# Interface substitutions in a minibinder designed against FlgN

The starting design was a 64-residue minibinder whose three helices lay against a largely helical surface of the bacterial flagellar protein FlgN.

Target sequence: MIENKLKLANSYLLKLIELTQEGIDDIKKARKDRLDKQNKEKNELIANFLQAKSELDEALLALANSKPDVSLQELLSDEINDLLKQLRFNLNTLNAKNKEFAKYIISVKEFYDNLLETMLQDNIQMNGYESKFKSEPTIKFKV

Starting binder sequence: MTEKEIRKLVEKAAKKVEKKRGEPVTDEIFEVAVRYFVSFHDAGYTPEESEAFLKRLSGNAYLQ

The two are predicted to dock like this:
């Protein structure tokens, strides 16, 4: 039933939005221990959403084909049309959350790369970092 | 290495990042970077472990 498929798809999107927001909050606190698990759970939700979306699209196509002279929008109840609007809104929200998540991680990576460059240029020592730079092997033997 | 010393290094890196981007880095992003570098240091991460963590997260940032 189209209504139930829409509700299911929206429920997956809301969970994805929540998980992505939790990831953003964890990054702001510089947490490291949950991001891999959260990404695995997010991937499972994406797969579930894509399946629900595929089934929804099939049902919508079948409805449109049953009455080809009537627009699909006119065939759908006000509740279904509202759920479709909600789906578009949730997809846009998720996309914005994904971009925010990426911005933090990409920025931290850029800072890290410049930090290492600065330490090398200024000959600045950090514990593990100094050991890595001084003891890195310069040669790998070929077989 | 102290948090104060790490913060000074991140300040130098921030100037380079701002120069490359052509725009200021927000205080929030700067503080997130400082917190991560302190966290890597306190956890005893090698540079390789820190880079691997950030690379994995950067690769996953475009999931959708």
């Amino acid at each position: 039933m189209i209504e139930n498929k829409l509700k299911l798809a929206n429920s997956y999107l809301l969970k994805l939005i929540e998980l992505t927001q939790e990831g953003i909050d964890d990054i702001k606190k510089a947490r490291k221990d949950r991001l891999d698990k959260q990404n695995k759970e997010k991937n499972e939700l994406i797969a579930n959403f894509l399946q629900a979306k595929s089934e929804l699209d099939e049902a919508l196509l079948a409805l449109a084909n049953s009455k080809p002279d009537v627009s699909l929008q006119e065939l759908l109840s006000d509740e279904i049309n509202d759920l479709l609007k909600q789906l578009r809104f949730n997809l846009n929200t998720l996309n914005a959350k994904n971009k925010e998540f990426a911005k933090y991680i990409i920025s931290v990576k850029e800072f890290y790369d410049n930090l290492l460059e600065t330490m090398l240029q200024d000959n600045i020592q950090m514990n593990g970092y100094e050991s890595k730079f001084k003891s890195e092997p310069t040669i790998k033997f070929k077989v | 290495m102290t948090e104060k010393e790490i913060r000074k290094l991140v300040e130098k890196a921030a100037k380079k990042v701002e120069k490359k981007r052509g725009e200021p880095v927000t205080d929030e992003i700067f503080e997130v970077a400082v917190r991560y570098f302190v966290s890597f240091h306190d956890a005893g991460y090698t540079p390789e472990e820190s880079e691997a963590f950030l690379k994995r997260l950067s690769g996953n940032a475009y999931l959708q």

Binder helix 1 ran along target Phe111, Asn114 and Leu115. Helix 2 spanned two stretches of the target, with Ile27 to Lys32 on one side and Tyr104, Val108 and Phe111 on the other. Helix 3 extended from target Tyr112 past Leu35 and Ile105 toward Asn98.

All structures and binding effects described here were computed, not measured. Each design was made from and compared with the parent, meaning the best design up to that point, and its substitutions were carried forward only if they improved the prediction.

## 1. Phe37Met

Phe37Met left predicted binding about the same. In binder helix 2, phenylalanine had rested against target Phe111, Tyr112 and Leu115, and methionine retained all but Phe111. A flexible hydrophobic chain apparently served as well as the ring. The starting design remained the parent.

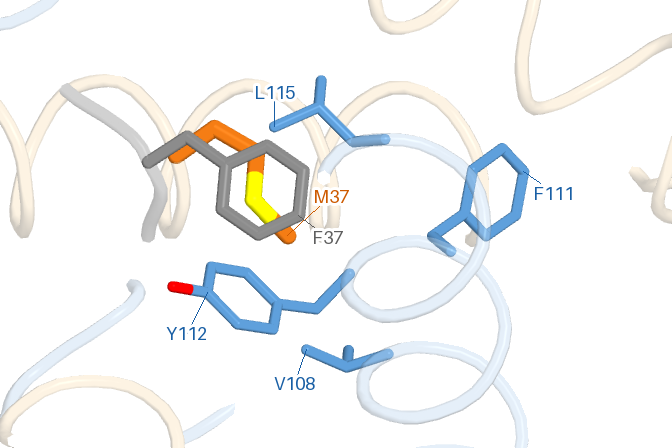
Binder Phe37Met is shown with the old side chain in gray, the new one in orange, and target Val108, Phe111, Tyr112 and Leu115 in blue. Throughout, dashed lines are the polar contacts of just the one model drawn; the text counts only contacts that most of the models share.

## 2. Glu28Gln

Glu28Gln was predicted to be harmless. Removing the charge from this helix 2 residue cost a salt bridge to target Lys28, but glutamine still lay against target Tyr104 and hydrogen-bonded to it. The salt bridge therefore seemed dispensable.

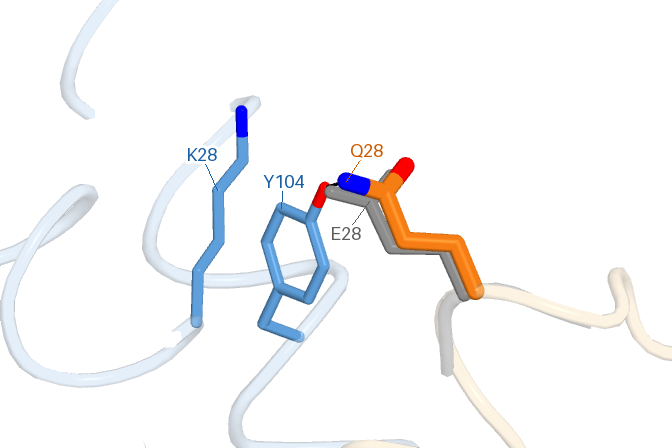
Binder Glu28Gln is shown with target Lys28 and Tyr104.

## 3. Ala33Leu

Ala33Leu underperformed the parent in silico. Alanine in helix 2 had touched target Phe111, and leucine reached Val108 as well. However, binder Val17 and Val25 both lost contact with Phe111, suggesting that the larger side chain disturbed the hydrophobic cluster around that ring.

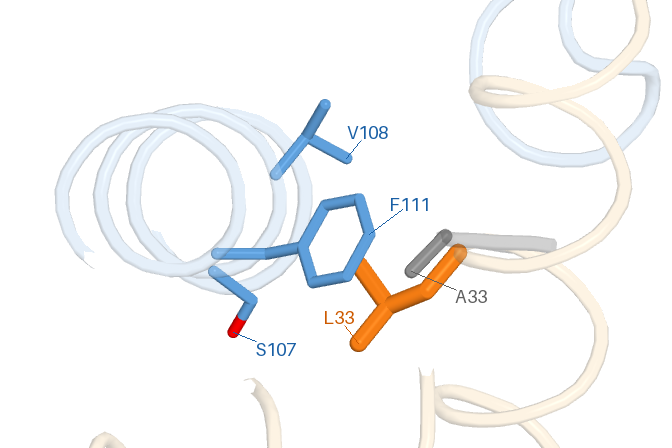
Binder Ala33Leu appears beside target Ser107, Val108 and Phe111.

## 4. Ala14Ile/Phe40Tyr/Glu51Leu

With Ala14Ile/Phe40Tyr/Glu51Leu, predicted binding was weaker. Binder Ile14 kept alanine's contact with target Phe111, while Tyr40 stayed on target Lys32 and added Tyr112. Binder Leu51 lay against target Tyr112 and Asp113, removing a negative charge close to the latter.

Binder Val17 again lost its contact with target Phe111. Crowding near that ring may have outweighed any relief of charge repulsion, but the loss could not be assigned to one substitution.

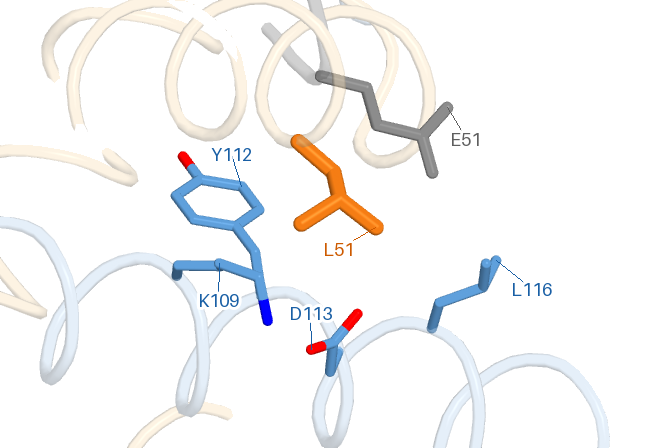
Binder Glu51Leu is drawn with target Lys109, Tyr112, Asp113 and Leu116.

## 5. Lys20His

Lys20His performed much like the parent in silico. The helix 1 lysine had donated a hydrogen bond to target Asn114, whereas histidine only grazed Glu110. That bond probably contributed little, as is common for polar contacts that compete with water.

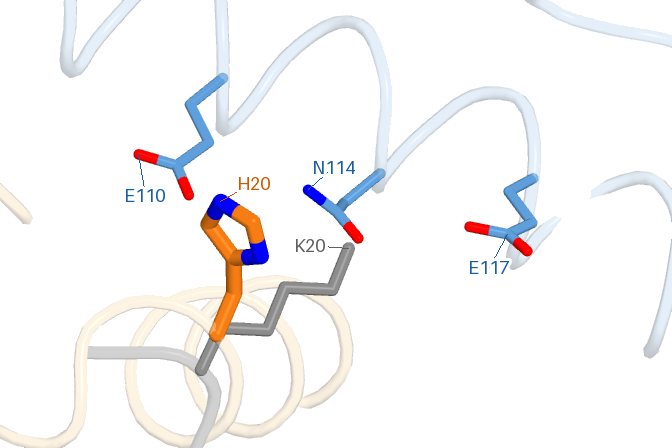
Binder Lys20His is shown with target Glu110, Asn114 and Glu117.

## 6. Phe53Tyr

Phe53Tyr was expected neither to help nor to hurt. In binder helix 3, either ring sat against target Lys32 and Leu35. The added hydroxyl formed no hydrogen bond to the target, so tyrosine appeared simply to reproduce the packing of phenylalanine.

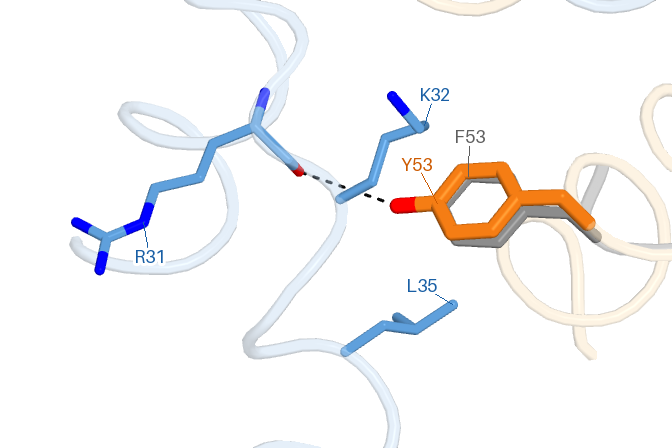
Binder Phe53Tyr appears with target Arg31, Lys32 and Leu35.

## 7. Arg56Lys

Arg56Lys made little difference to predicted binding. Lysine preserved the salt bridge from helix 3 to target Asp36 and also packed against Leu35 and Asp36. Either positive side chain seemed an adequate partner for this carboxylate.

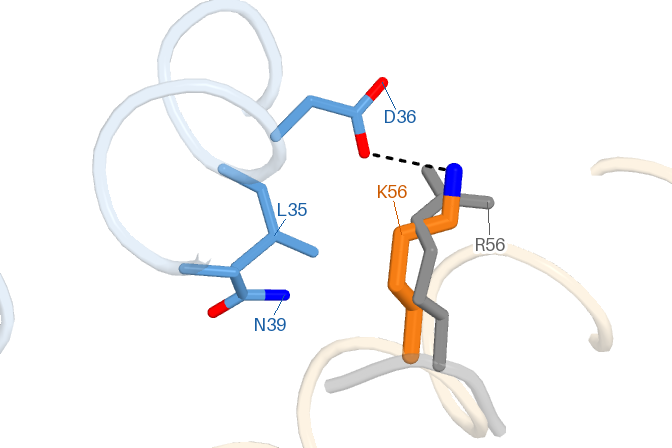
Binder Arg56Lys is drawn beside target Leu35, Asp36 and Asn39.

## 8. Val32Ser

Val32Ser made predicted binding far weaker. The helix 2 valine had nestled among target Ile27, Lys28 and Tyr104, linking both stretches of the site. Serine gave up that packing for a hydrogen bond to the Ile27 backbone. The size of the loss suggested that a small polar group could not replace nonpolar bulk here.

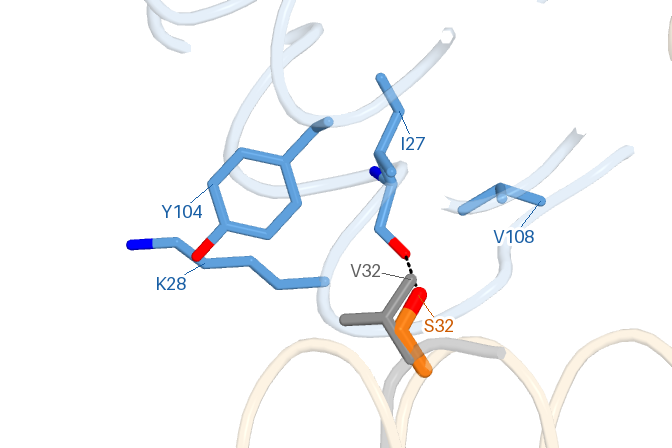
Binder Val32Ser is shown among target Ile27, Lys28, Tyr104 and Val108.

## 9. Phe40Asp

Phe40Asp was predicted to be neutral. The binder's ring had leaned on target Lys32, whereas aspartate formed a salt bridge with that lysine and a hydrogen bond to target Tyr112. Lysine offers both a hydrocarbon stem and a charged tip, which may explain why such different partners fared alike.

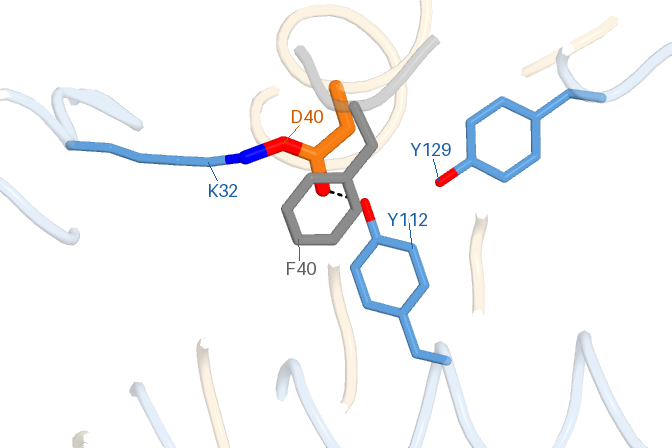
Binder Phe40Asp appears with target Lys32, Tyr112 and Tyr129.

## 10. Leu57Ile

Leu57Ile outperformed the parent in silico. Leucine in helix 3 had contacted target Leu35 and Ile105, and isoleucine kept both while adding Asp36 and Phe101. Binder Tyr36 also gained packing against target Arg31. Because leucine and isoleucine differ in branching rather than size, the gain probably reflected a better fit of shape. This design became the parent.

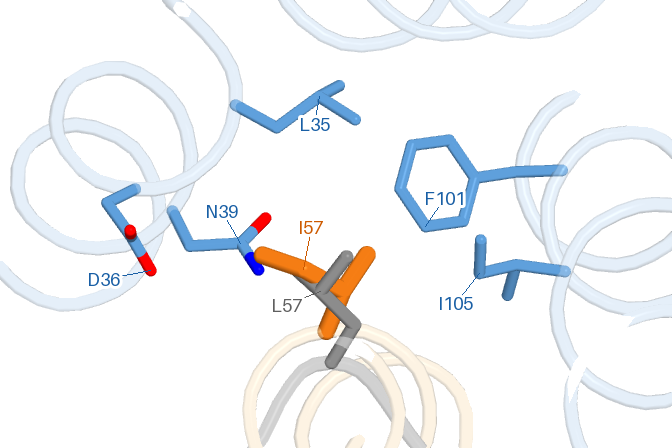
Binder Leu57Ile is shown with target Leu35, Asp36, Asn39, Phe101 and Ile105.

## 11. Leu63Asp

Leu63Asp, made in the Ile57 parent, left predicted binding essentially unchanged and was not retained. Leucine in the binder's C-terminal tail had only brushed target Ile46, and aspartate made no lasting contact. The side chain seemed too peripheral to matter much.

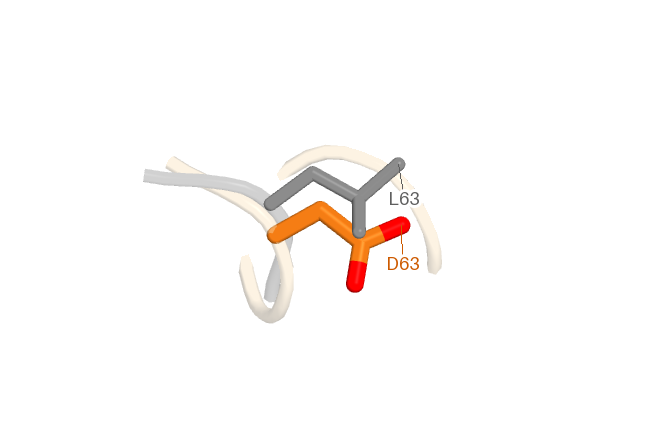
Binder Leu63Asp is shown with no target residue near enough to be drawn.

## 12. Tyr45Asp/Ile57Leu/Asn60Ser

Tyr45Asp/Ile57Leu/Asn60Ser was expected to hurt binding. In the binder loop before helix 3, Asp45 replaced packing against target Lys32 with a salt bridge. The restored Leu57 lost target Asp36 and Phe101 but reached Ile27. Binder Ser60 hydrogen-bonded to target Asn39, which asparagine had only touched, and met Phe101.

The binder also shifted on the target, and its Phe37 left target Phe111 and Tyr112. Reversing the helpful substitution at position 57 plausibly contributed, although its share was not isolated.

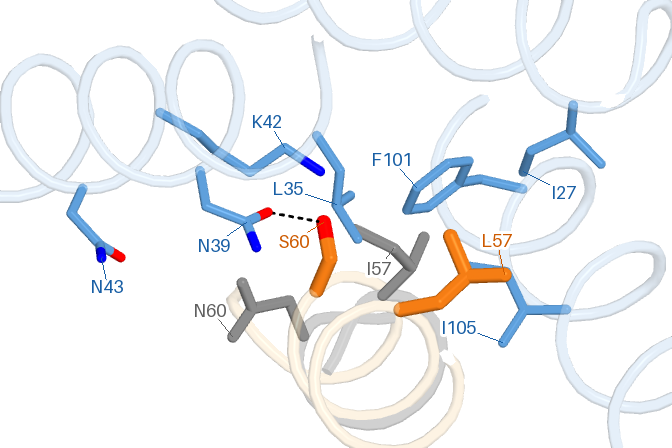
Binder Ile57Leu and Asn60Ser are drawn with target residues including Ile27, Leu35, Asn39, Phe101 and Ile105.

## 13. Arg21Leu/Glu28Asp/Glu51Ala

Arg21Leu/Glu28Asp/Glu51Ala roughly matched the parent in silico. Binder Arg21 had made a hydrogen bond to target Ser107 and a salt bridge to Glu110, and leucine packed against both instead. Binder Asp28 preserved the interactions with target Tyr104. Binder Ala51 surrendered most of its contact with target Tyr112 but removed the like charge near Asp113. These changes were either individually minor or offset one another.

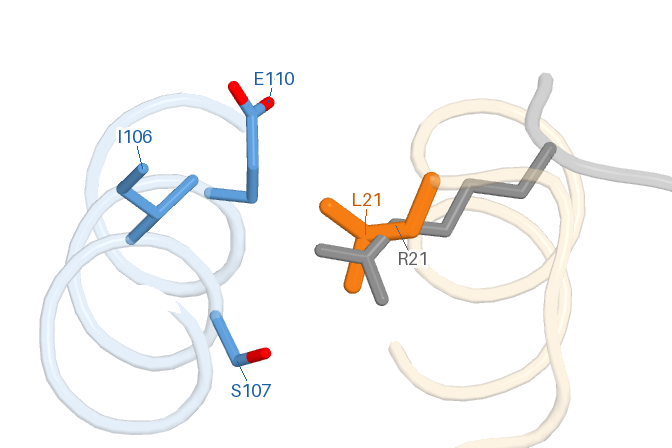
Binder Arg21Leu appears beside target Ile106, Ser107 and Glu110.

## 14. Arg35Pro/Ser39Asn/Glu51Met

Arg35Pro/Ser39Asn/Glu51Met was predicted to be harmful. Binder Pro35 touched target Ala30 but lacked arginine's hydrogen bond to the Lys28 backbone. Binder Asn39 bonded to the backbone of target Ala30, where serine had bonded to Lys32. Binder Met51 stayed on target Tyr112 and also packed against Lys109 and Asp113.

Proline has no backbone amide hydrogen and may have strained helix 2, but the other substitutions could also have been responsible.

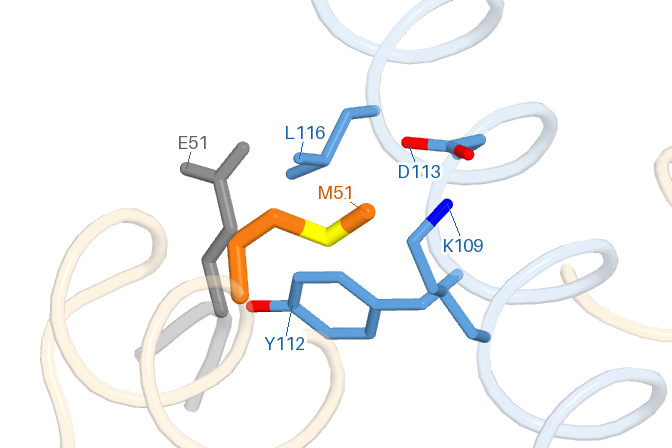
Binder Glu51Met is shown with target Lys109, Tyr112, Asp113 and Leu116.

## 15. Ser50Phe

Predicted binding was weaker with Ser50Phe. Both side chains contacted target Tyr112 from helix 3, so the ring found no additional partner. Further along, binder Ile57 lost target Asp36, while binder Asn60 gained a hydrogen bond to target Asn39. Extra bulk may have unsettled the helix, though the contacts gave no clear explanation.

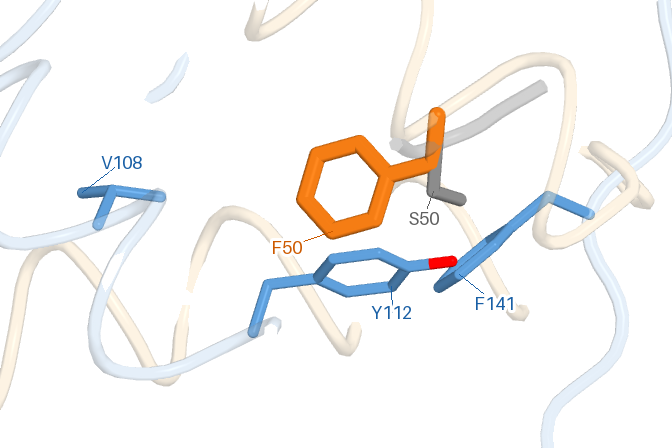
Binder Ser50Phe is drawn with target Val108, Tyr112 and Phe141.

## 16. Tyr36Ile

Tyr36Ile was predicted to be harmless but brought no gain. Isoleucine in helix 2 maintained tyrosine's packing with target Ile27, Ala30 and Val108 while losing contact with Arg31, including a hydrogen bond to its backbone. The hydrophobic contacts thus appeared to matter more than the hydroxyl.

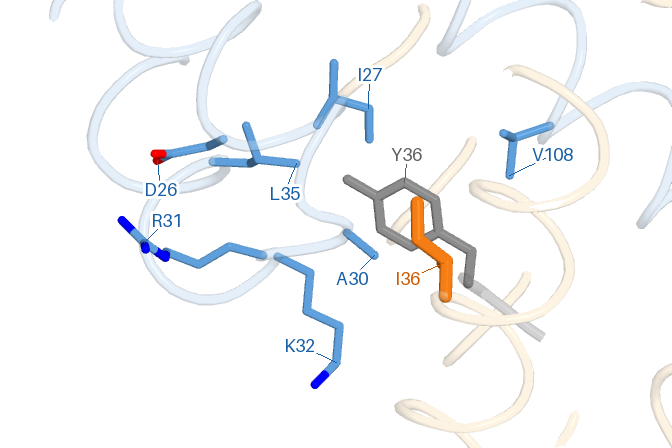
Binder Tyr36Ile appears among target residues including Ile27, Ala30, Arg31 and Val108.

## 17. Ser39Tyr/Phe53Gln/Ile57Met

Ser39Tyr/Phe53Gln/Ile57Met underperformed the parent by a wide margin in silico. Binder Tyr39 traded a hydrogen bond with target Lys32 for packing against it. Binder Gln53 kept that lysine but lost target Leu35. Binder Met57 held target Leu35 and Ile105 and gained Lys32, while losing Asp36 and Phe101. Poorer hydrophobic packing under helix 3 was a reasonable explanation, although none of these substitutions was tested alone.

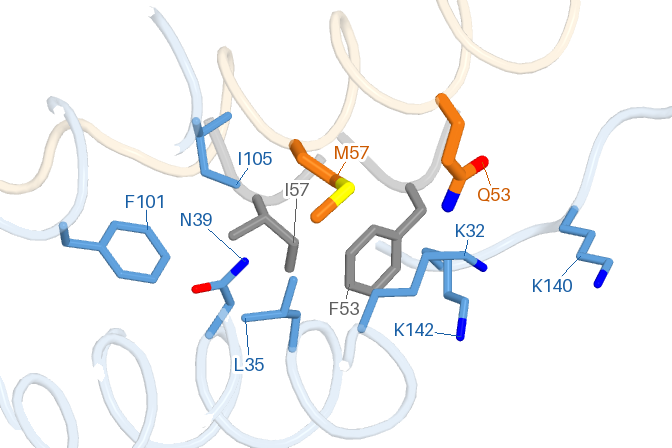
Binder Ile57Met and Phe53Gln are shown with target residues including Lys32, Leu35, Phe101 and Ile105.

## 18. Val17Tyr/Tyr45Asp/Ile57Asn

Val17Tyr/Tyr45Asp/Ile57Asn was expected to hurt binding severely. Binder Tyr17 stayed against target Glu110 and Phe111, adding a hydrogen bond to Glu110 but losing Asn114. Binder Asp45 again swapped packing for a salt bridge with target Lys32. Binder Asn57 lost target Asp36 and Phe101 and hydrogen-bonded to Asn39, while remaining beside Leu35 and Ile105.

Placing an amide against those nonpolar residues was probably costly, though the bulkier Tyr17 or the loss of the Tyr45 ring may have shared the blame.

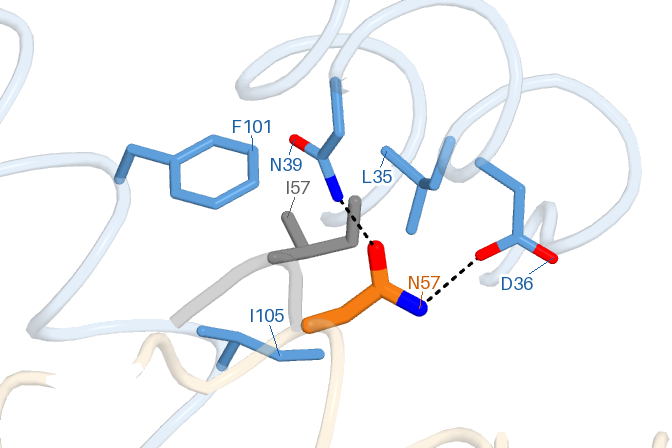
Binder Ile57Asn is drawn with target Leu35, Asp36, Asn39, Phe101 and Ile105.

## 19. Ala13Leu/Tyr36Phe/Leu63Asp

With Ala13Leu/Tyr36Phe/Leu63Asp, predicted binding was stronger, and all three substitutions were kept. In helix 1, Leu13 retained alanine's contacts with target Asn114 and Leu115 and extended to Phe111. Binder Phe36 lost its packing and hydrogen bond with target Arg31, but held Ile27, Ala30 and Val108 and added Leu35. Binder Asp63 gave up leucine's marginal contact with target Ile46.

The binder also settled into a different position, and its Lys12 lost a salt bridge to target Asp122. Since Leu63Asp alone had been neutral, the gain more likely arose from hydrophobic packing by Leu13, Phe36 or both.

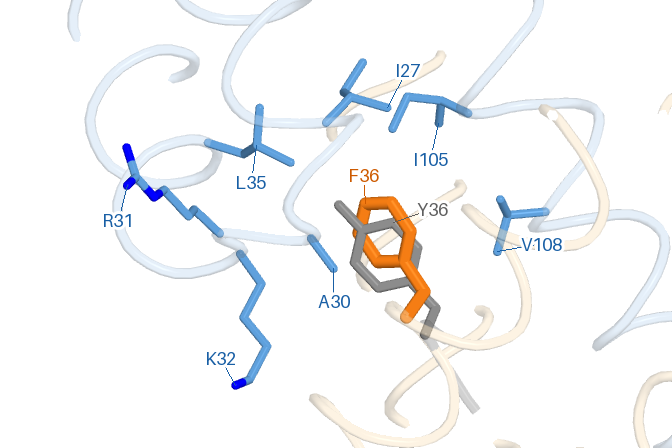
Binder Tyr36Phe appears among target residues including Ile27, Ala30, Arg31, Leu35 and Val108.

## The final design and what the predictions favored

The best design overall carried Ala13Leu/Tyr36Phe/Leu57Ile/Leu63Asp. Its predicted binding was far stronger than that of the starting design, and its interface was modelled with confidence.

Final binder sequence: MTEKEIRKLVEKLAKKVEKKRGEPVTDEIFEVAVRFFVSFHDAGYTPEESEAFLKRISGNAYDQ

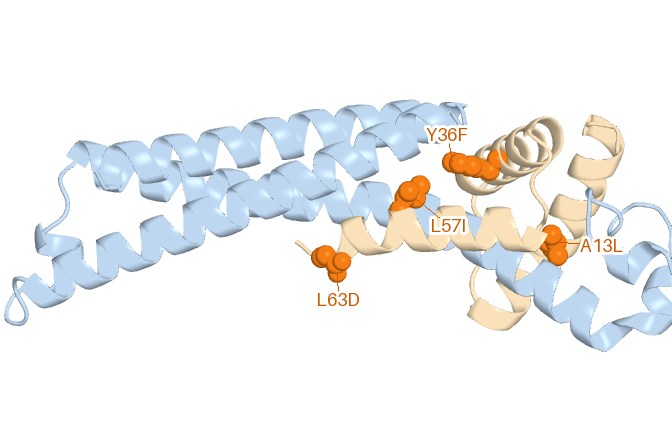
The whole final complex is shown with the target in pale blue, the binder in pale orange, and side chains that differ from the start as orange spheres.

The predictions favored well-fitted hydrophobic side chains on all three binder helices. The clearest cases were valine at position 32, against target Tyr104, and isoleucine at 57, against target Ile105. Binder position 36 suited a large hydrophobic residue facing target Ile27, Ala30 and Val108, with no need for a hydroxyl, and position 53 accepted either phenylalanine or tyrosine. Target Phe111 was best surrounded by a close cluster that included binder Leu13, Val17, Val25 and the small Ala14 and Ala33.

Several charged positions were more forgiving. Binder residues 20, 21 and 28 tolerated replacement, and either arginine or lysine at 56 paired with target Asp36. No design that removed the like charge between binder Glu51 and target Asp113 improved predicted binding, though each carried other substitutions too.

The predictions argued against a small polar residue at binder position 32 and against added bulk at 33 or 50. Less certainly, because the evidence came from combined substitutions, they disfavored polar residues at 53 or 57, methionine at 57, aspartate at 45, larger residues at 14 or 17, and proline within helix 2. Overall, they rewarded closer nonpolar fit more readily than additional hydrogen bonds or salt bridges.